Minibinder variants against L-threonylcarbamoyladenylate synthase

The binder covered a largely nonpolar surface of L-threonylcarbamoyladenylate synthase from Cyanobacteriota, made up of one helix face, a strand near the N terminus and a long loop. All structures and binding effects described here were computed, and none was measured.

Target sequence: MPALAVRPDRSADIFTLKQRSPDKPLILMAASWEEFLPFLDIAHPDLAIWQQTAQKYFAGAVTLVLPASDRGCILNQGFTTLGVRIPDSKTAIAILQQTGAMLTTSANKSNEPPLRKMIEINNSFPSVMTLGDGIDITERSGSGLPSTVVEWTKDGWLVRRQGAVSFYSVKH

Starting binder, 64 residues: MSDELFQRIVDIAVEAARNGKAVVIFLDLIDSLVQKAYEDDDEETEKLLDEAEEKLKKFLEANQ

The binder's first helix lay against target K90 to T99, and its short strand paired with target A3, A5 and M129. Its second helix began beside target S89, and its third followed the target loop from S127 to I135. Each variant was built on and compared with the template, meaning the best design so far. All substitutions were in the binder.

1. V14N/I25M changed V14 in the first helix, which rested against target I95, Q98 and T99, and I25 in the strand, which paired with target A3 and touched A5. The variant came out far behind in the prediction. No reliable binding arrangement emerged. A polar amide probably suited the nonpolar helix face poorly, though methionine may also have disturbed the strand.

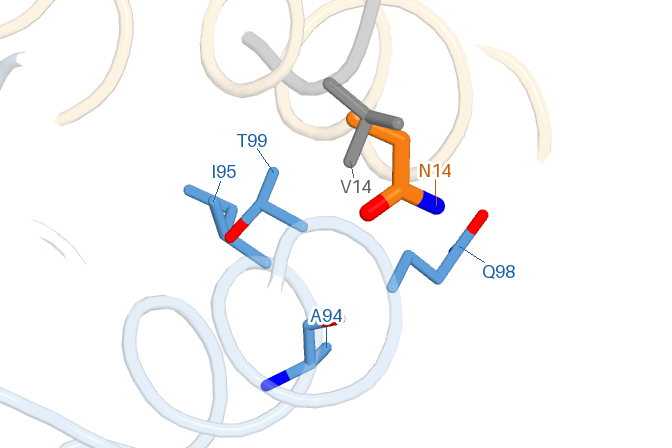
V14N near target I95, Q98 and T99, overlaid on the template's pose, with the old side chain gray, the new one orange and target residues blue. Dashes in these pictures mark polar contacts in a single prediction; the discussion ignores those that don't recur across predictions.

2. D11N/L27F altered D11, a first-helix residue without a lasting target contact, and L27, which began the second helix, touched target M29 and made a backbone hydrogen bond to S89. The prediction was essentially unchanged, and the template stayed. F27 kept those contacts and added packing against target S89 and A92, while binder L29 reached target R140. The site apparently had room for a ring, without an evident net benefit.

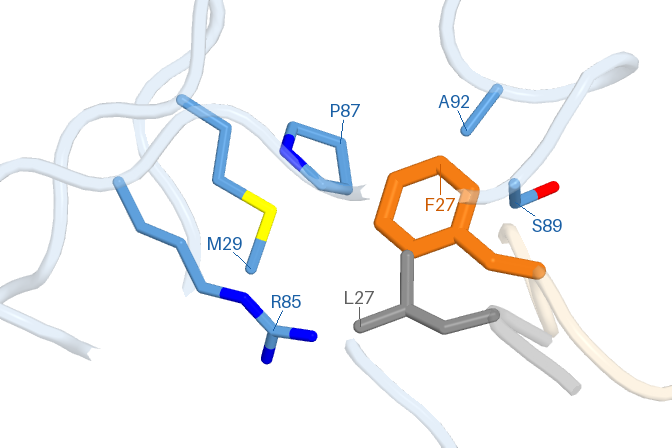
L27F among target M29, S89 and A92.

3. K36R/K55Y replaced two lysines. K36 in the second helix had no persistent partner, whereas K55 in the third hydrogen-bonded to target N122 and T130 and lay against M129. The pair was computed to be unfavorable. The binder could not be placed with confidence. A rigid tyrosine may have been unable to reproduce the hydrogen bonds of the flexible K55.

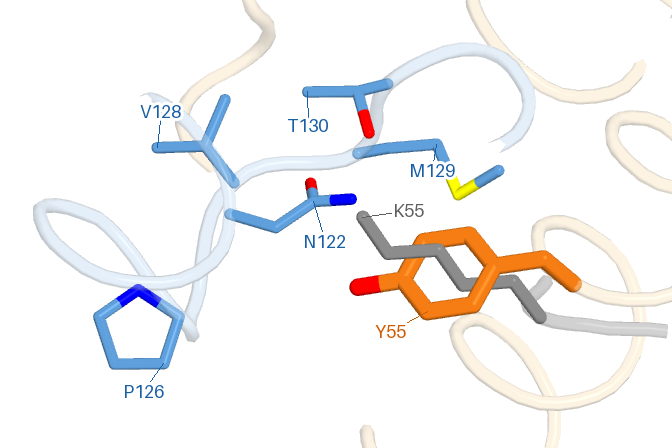
K55Y overlaid on the template's pose, near target N122, M129 and T130.

4. R18K/L27F changed L27, beside target M29 and S89, along with R18 at the end of the first helix, which hydrogen-bonded to target R7 and Q98. This variant came out about level and was not kept. K18 retained its backbone bond to target R7 but lost the side-chain bond to Q98, and F27 touched target M29, P87 and A92. Either the lost bond mattered little or the ring compensated.

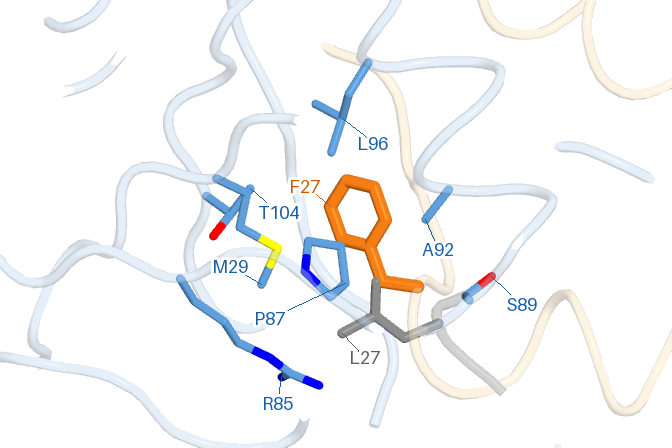
L27F with target M29, P87, S89 and A92.

5. V23L/L33Y enlarged strand residue V23, paired with target A5, and second-helix L33, which grazed target L131 and I135. The computed result hardly moved, so the template was retained. L23 preserved the pairing and reached target M102, while Y33 touched target D136 and hydrogen-bonded to its backbone. These added contacts did not explain the lack of gain.

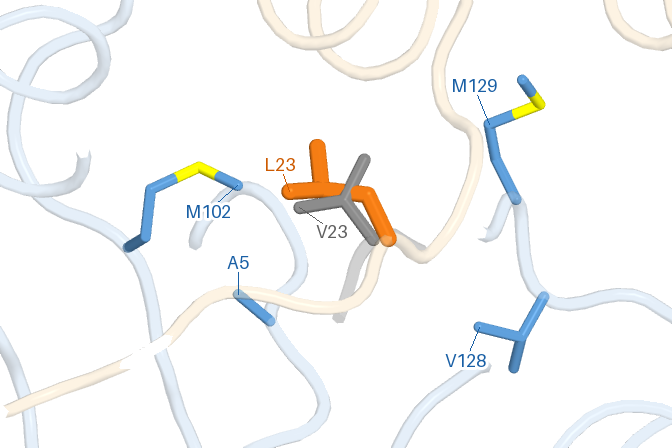
V23L near target A5, M102 and M129.

6. A16R/L33I changed first-helix A16, which sat against target M129, and L33, at the fringe of target L131 and I135. In the prediction it fell behind the template. Its position on the target was uncertain. A long, charged arginine in place of a methyl group beside methionine seemed the likelier cause, but was not tested alone.

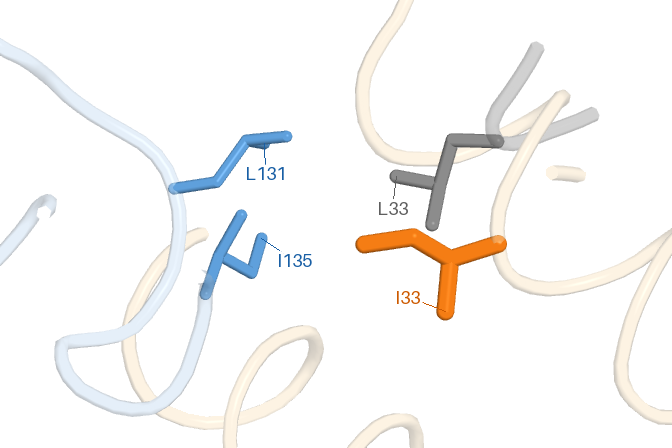
L33I overlaid on the template's pose, beside target L131 and I135.

7. V24L/K36N modified strand residue V24, which paired with target M129 and touched T130, and K36, which had no regular contact. It was computed to be roughly neutral and was set aside. L24 kept both contacts and extended to target P2, L4, M118 and I121, and N36 brushed target R140. Filling more space at position 24 appeared tolerable but unnecessary.

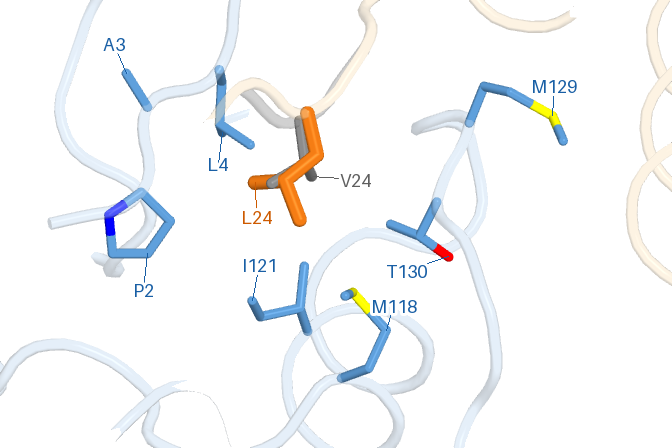
V24L among target P2, L4, M118, I121 and T130.

8. V14F/A22L put larger side chains at V14, against target I95, Q98 and T99, and at A22, a loop residue just before the strand that touched target V128 and paired with M129. The combination was computed to be strongly unfavorable. No dependable model of the complex resulted. Extra bulk at either close contact could have held the two backbones apart.

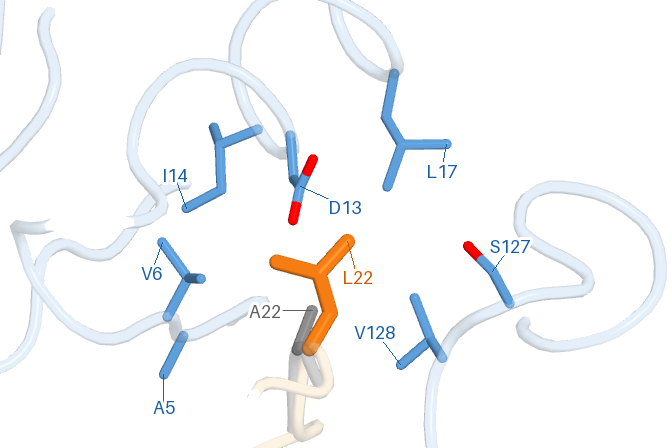
A22L with target A5, V6, L17 and V128.

9. I25K/F26Y changed neighbors: I25, beside target A3 and A5, and loop residue F26, nestled against target P2, M118 and I137. The prediction put this variant far behind. Its contacts could not be assigned reliably. Burying a lysine charge or a tyrosine hydroxyl among nonpolar groups may have been costly.

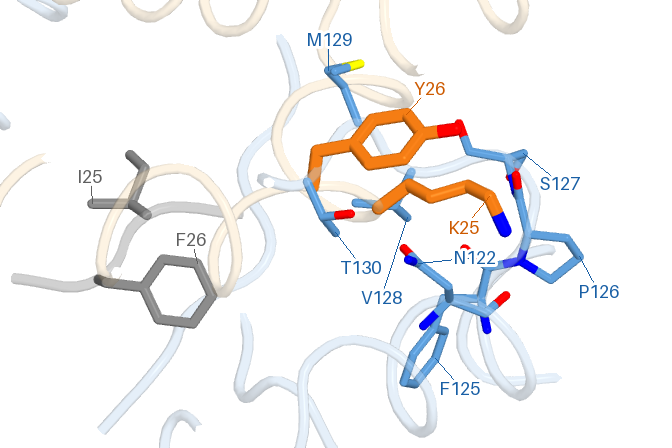
I25K/F26Y overlaid on the template's pose, with target N122, V128, M129 and T130.

10. I9V/L56T shortened first-helix I9, which only skimmed target T91, and third-helix L56, which lay on target M129. The variant came out behind in the prediction. V9 had no consistent contact and T56 still met target M129, but binder K55 no longer did. Binder L27 gained target A92. Poorer nonpolar cover of the methionine was a plausible cause.

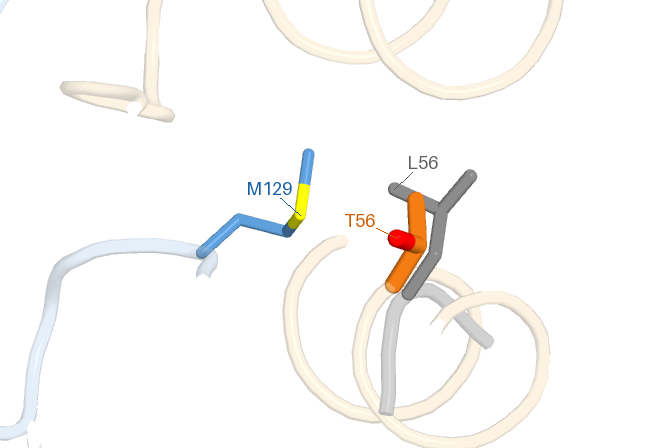
L56T beside target M129.

11. V24A/F26D trimmed V24, next to target M129 and T130, and put an acid in place of F26, which touched target P2, M118 and I137. The pair was computed to be favorable and became the template. A24 kept its backbone pairing and touched target M118 and T130. D26 stayed against target P2 and formed a salt bridge with R140, and binder K55 gained another with target D133. Binder L27 shifted from target M29 to A92. Charge pairing probably outweighed the lost aromatic packing, although neither substitution was isolated.

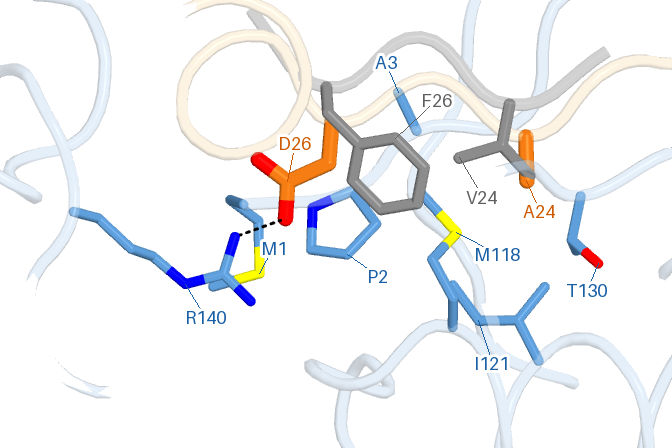
V24A/F26D with target P2, M118, T130 and R140.

12. I9F/R18K changed I9, in marginal contact with target T91 and L131, and R18, bonded to target R7 and Q98. The prediction placed it about even with the new template, which stayed. F9 packed against both target T91 and L131, and binder A24 gained a backbone bond to target L131, but K18 lost target Q98. Gains and losses may have canceled.

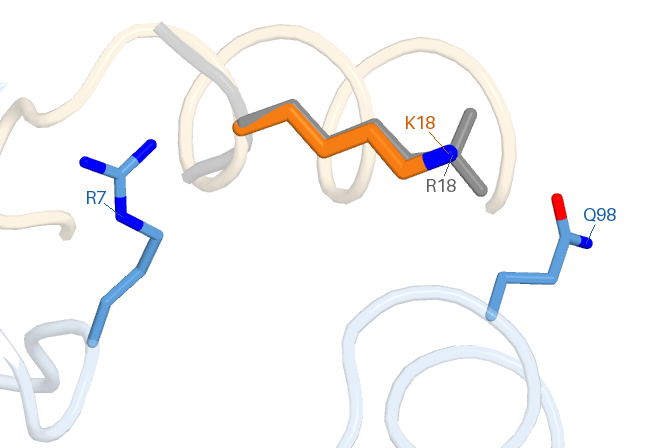
R18K near target R7 and Q98.

13. V14L/S32G lengthened V14, seated on target I95, Q98 and T99, and removed the side chain of second-helix S32, which hydrogen-bonded to the backbone of target S141. The computed effect was strongly unfavorable. L14 kept only target Q98, and G32 scarcely reached target S141. Every replacement of V14 had now accompanied a large setback, suggesting a snug site for valine, though glycine also cost a hydrogen bond and could have loosened its helix.

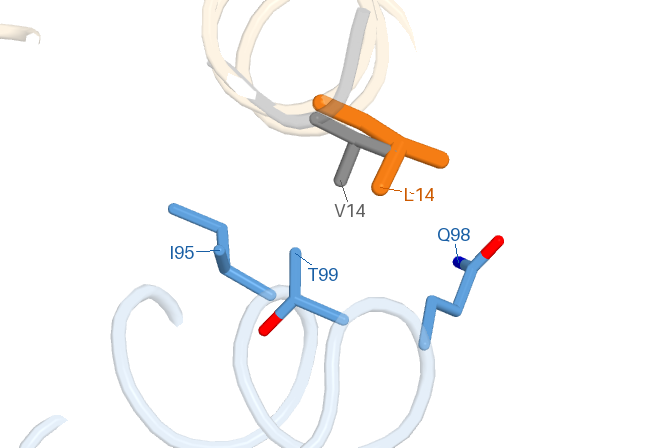
V14L beside target I95, Q98 and T99.

14. D26G/L56M replaced D26, which touched target P2 and paired with the charge of R140, and L56, which covered target M129. This variant finished behind in the prediction. G26 made only glancing contacts with target A3, V128 and M129, whereas M56 remained on target M129. The missing salt bridge and a more flexible loop were likely contributors.

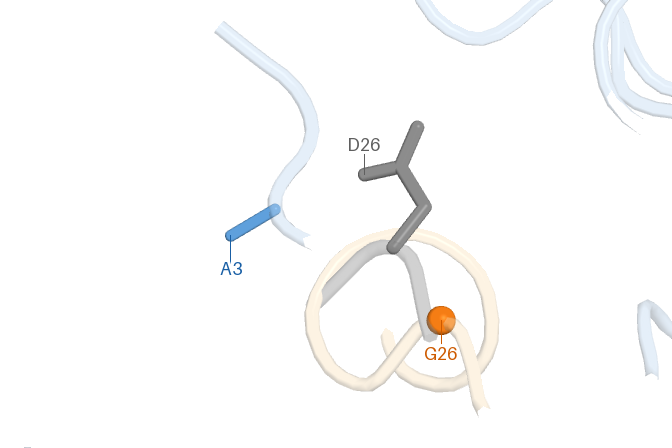
D26G near target A3, with the old binder overlaid on the new pose.

15. F6K/A16Y altered two first-helix residues, F6 against target T91 and A94, and A16 against target M129. Together they were computed to be unfavorable. K6 touched target K90 instead. Y16 still met target M129, but binder K55 lost its packing there, and binder F59 lost target S127 and V128. Lysine probably covered the helix face poorly, and tyrosine may have crowded the binder's third helix.

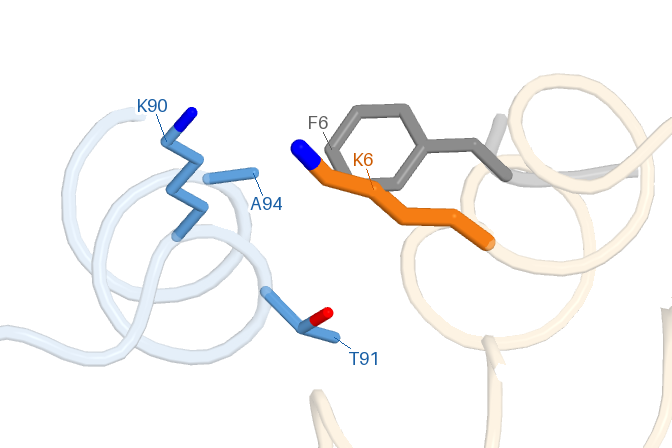
F6K with target K90, T91 and A94.

16. L48F/A52Q enlarged two third-helix residues: L48, on target I135, and A52, just within reach of target M129 and L131. The variant came out ahead in the prediction and was carried forward as the template. F48 spanned target G132 and I135, while Q52 lay against target L131 and hydrogen-bonded to the G132 backbone. Binder I12, L29 and I30 also gained contacts with this loop, although L33 lost one. The larger side chains seemed to bridge a gap to the backbone exposed at the target's glycine.

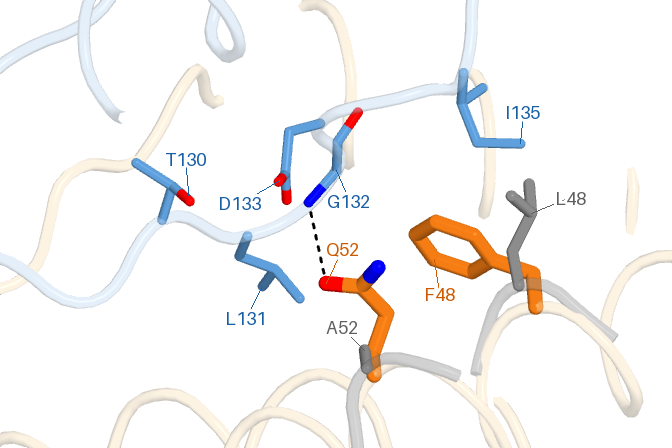
L48F/A52Q along target L131, G132, D133 and I135.

17. D26L/L56M exchanged D26, still on target P2 and salt-bridged to R140, and L56, still on target M129. It came out far behind in the prediction. L26 touched target P2, M118 and I137, as the original phenylalanine had, and M56 kept target M129. The salt bridge disappeared, as did the packing of binder L29 and Q52 against the target loop. Nonpolar contact seemed a poor replacement for the acid, but L56M accompanied both replacements of D26 and could have shared the blame.

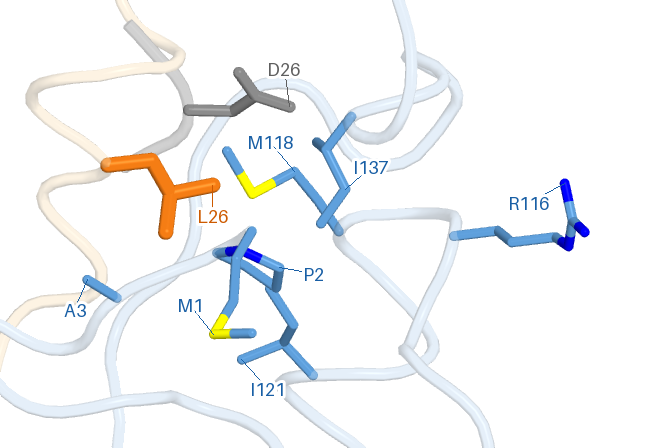
D26L among target P2, M118 and I137.

18. F6W/L27F placed larger side chains at F6, on target T91 and A94, and L27, now on target A92. The pair was computed to be favorable and became the template. W6 stayed against target A94 and hydrogen-bonded to T91, which a phenylalanine side chain could not do. F27 touched target M29, A92 and I95, and binder V23 gained packing against target A5 and M129. The earlier neutral results with L27F pointed toward tryptophan, but they came from a different template, so both rings may have contributed.

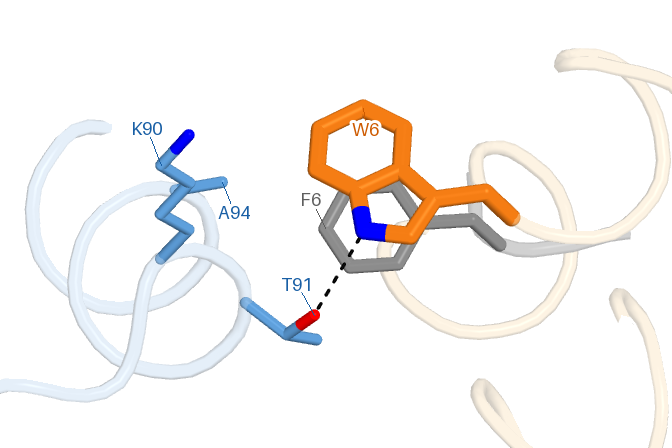
F6W beside target K90, T91 and A94.

The best design was variant 18, which carried F6W/V24A/F26D/L27F/L48F/A52Q. It came out far ahead of the starting binder in the prediction, with a confidently modelled interface.

Final sequence: MSDELWQRIVDIAVEAARNGKAVAIDFDLIDSLVQKAYEDDDEETEKFLDEQEEKLKKFLEANQ

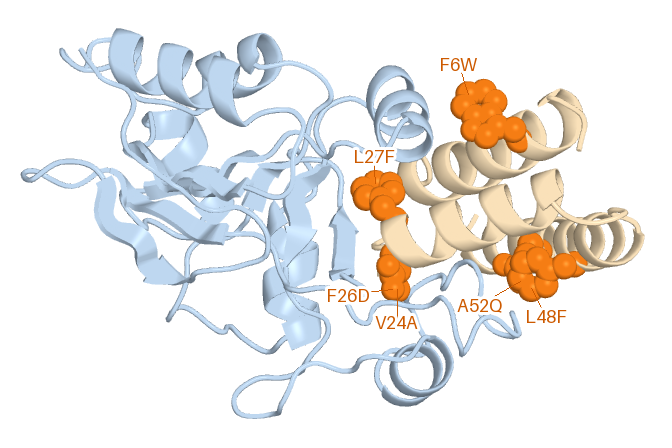
The final complex, with the target pale blue, the binder pale orange and side chains changed from the start as orange spheres.

The predictions favored a binder strand paired through its backbone with target A3, A5, M129 and L131, with helices covering the surface on either side. Against the target helix, they favored tryptophan at binder position 6, compact nonpolar residues at 10, 13 and especially 14, and allowed a ring at 27. Along the target loop, they favored an aromatic at binder position 48 together with glutamine at 52, lysine at 55 for polar bonds, and nonpolar cover of target M129 from binder L56 and F59. Alanine at 24 with aspartate at 26 was also preferred, although the salt bridge to target R140 was absent from the final model, where binder D26 touched target M1 and P2.

The predictions disfavored variants that replaced binder V14, I25, K55 or L56, added bulk at 16 or 22, put lysine at 6, or exchanged D26 for glycine or leucine. Each of these cautions rested on paired substitutions. Extra contacts often left the prediction unchanged, whereas every favorable step combined altered packing with a new hydrogen bond or salt bridge.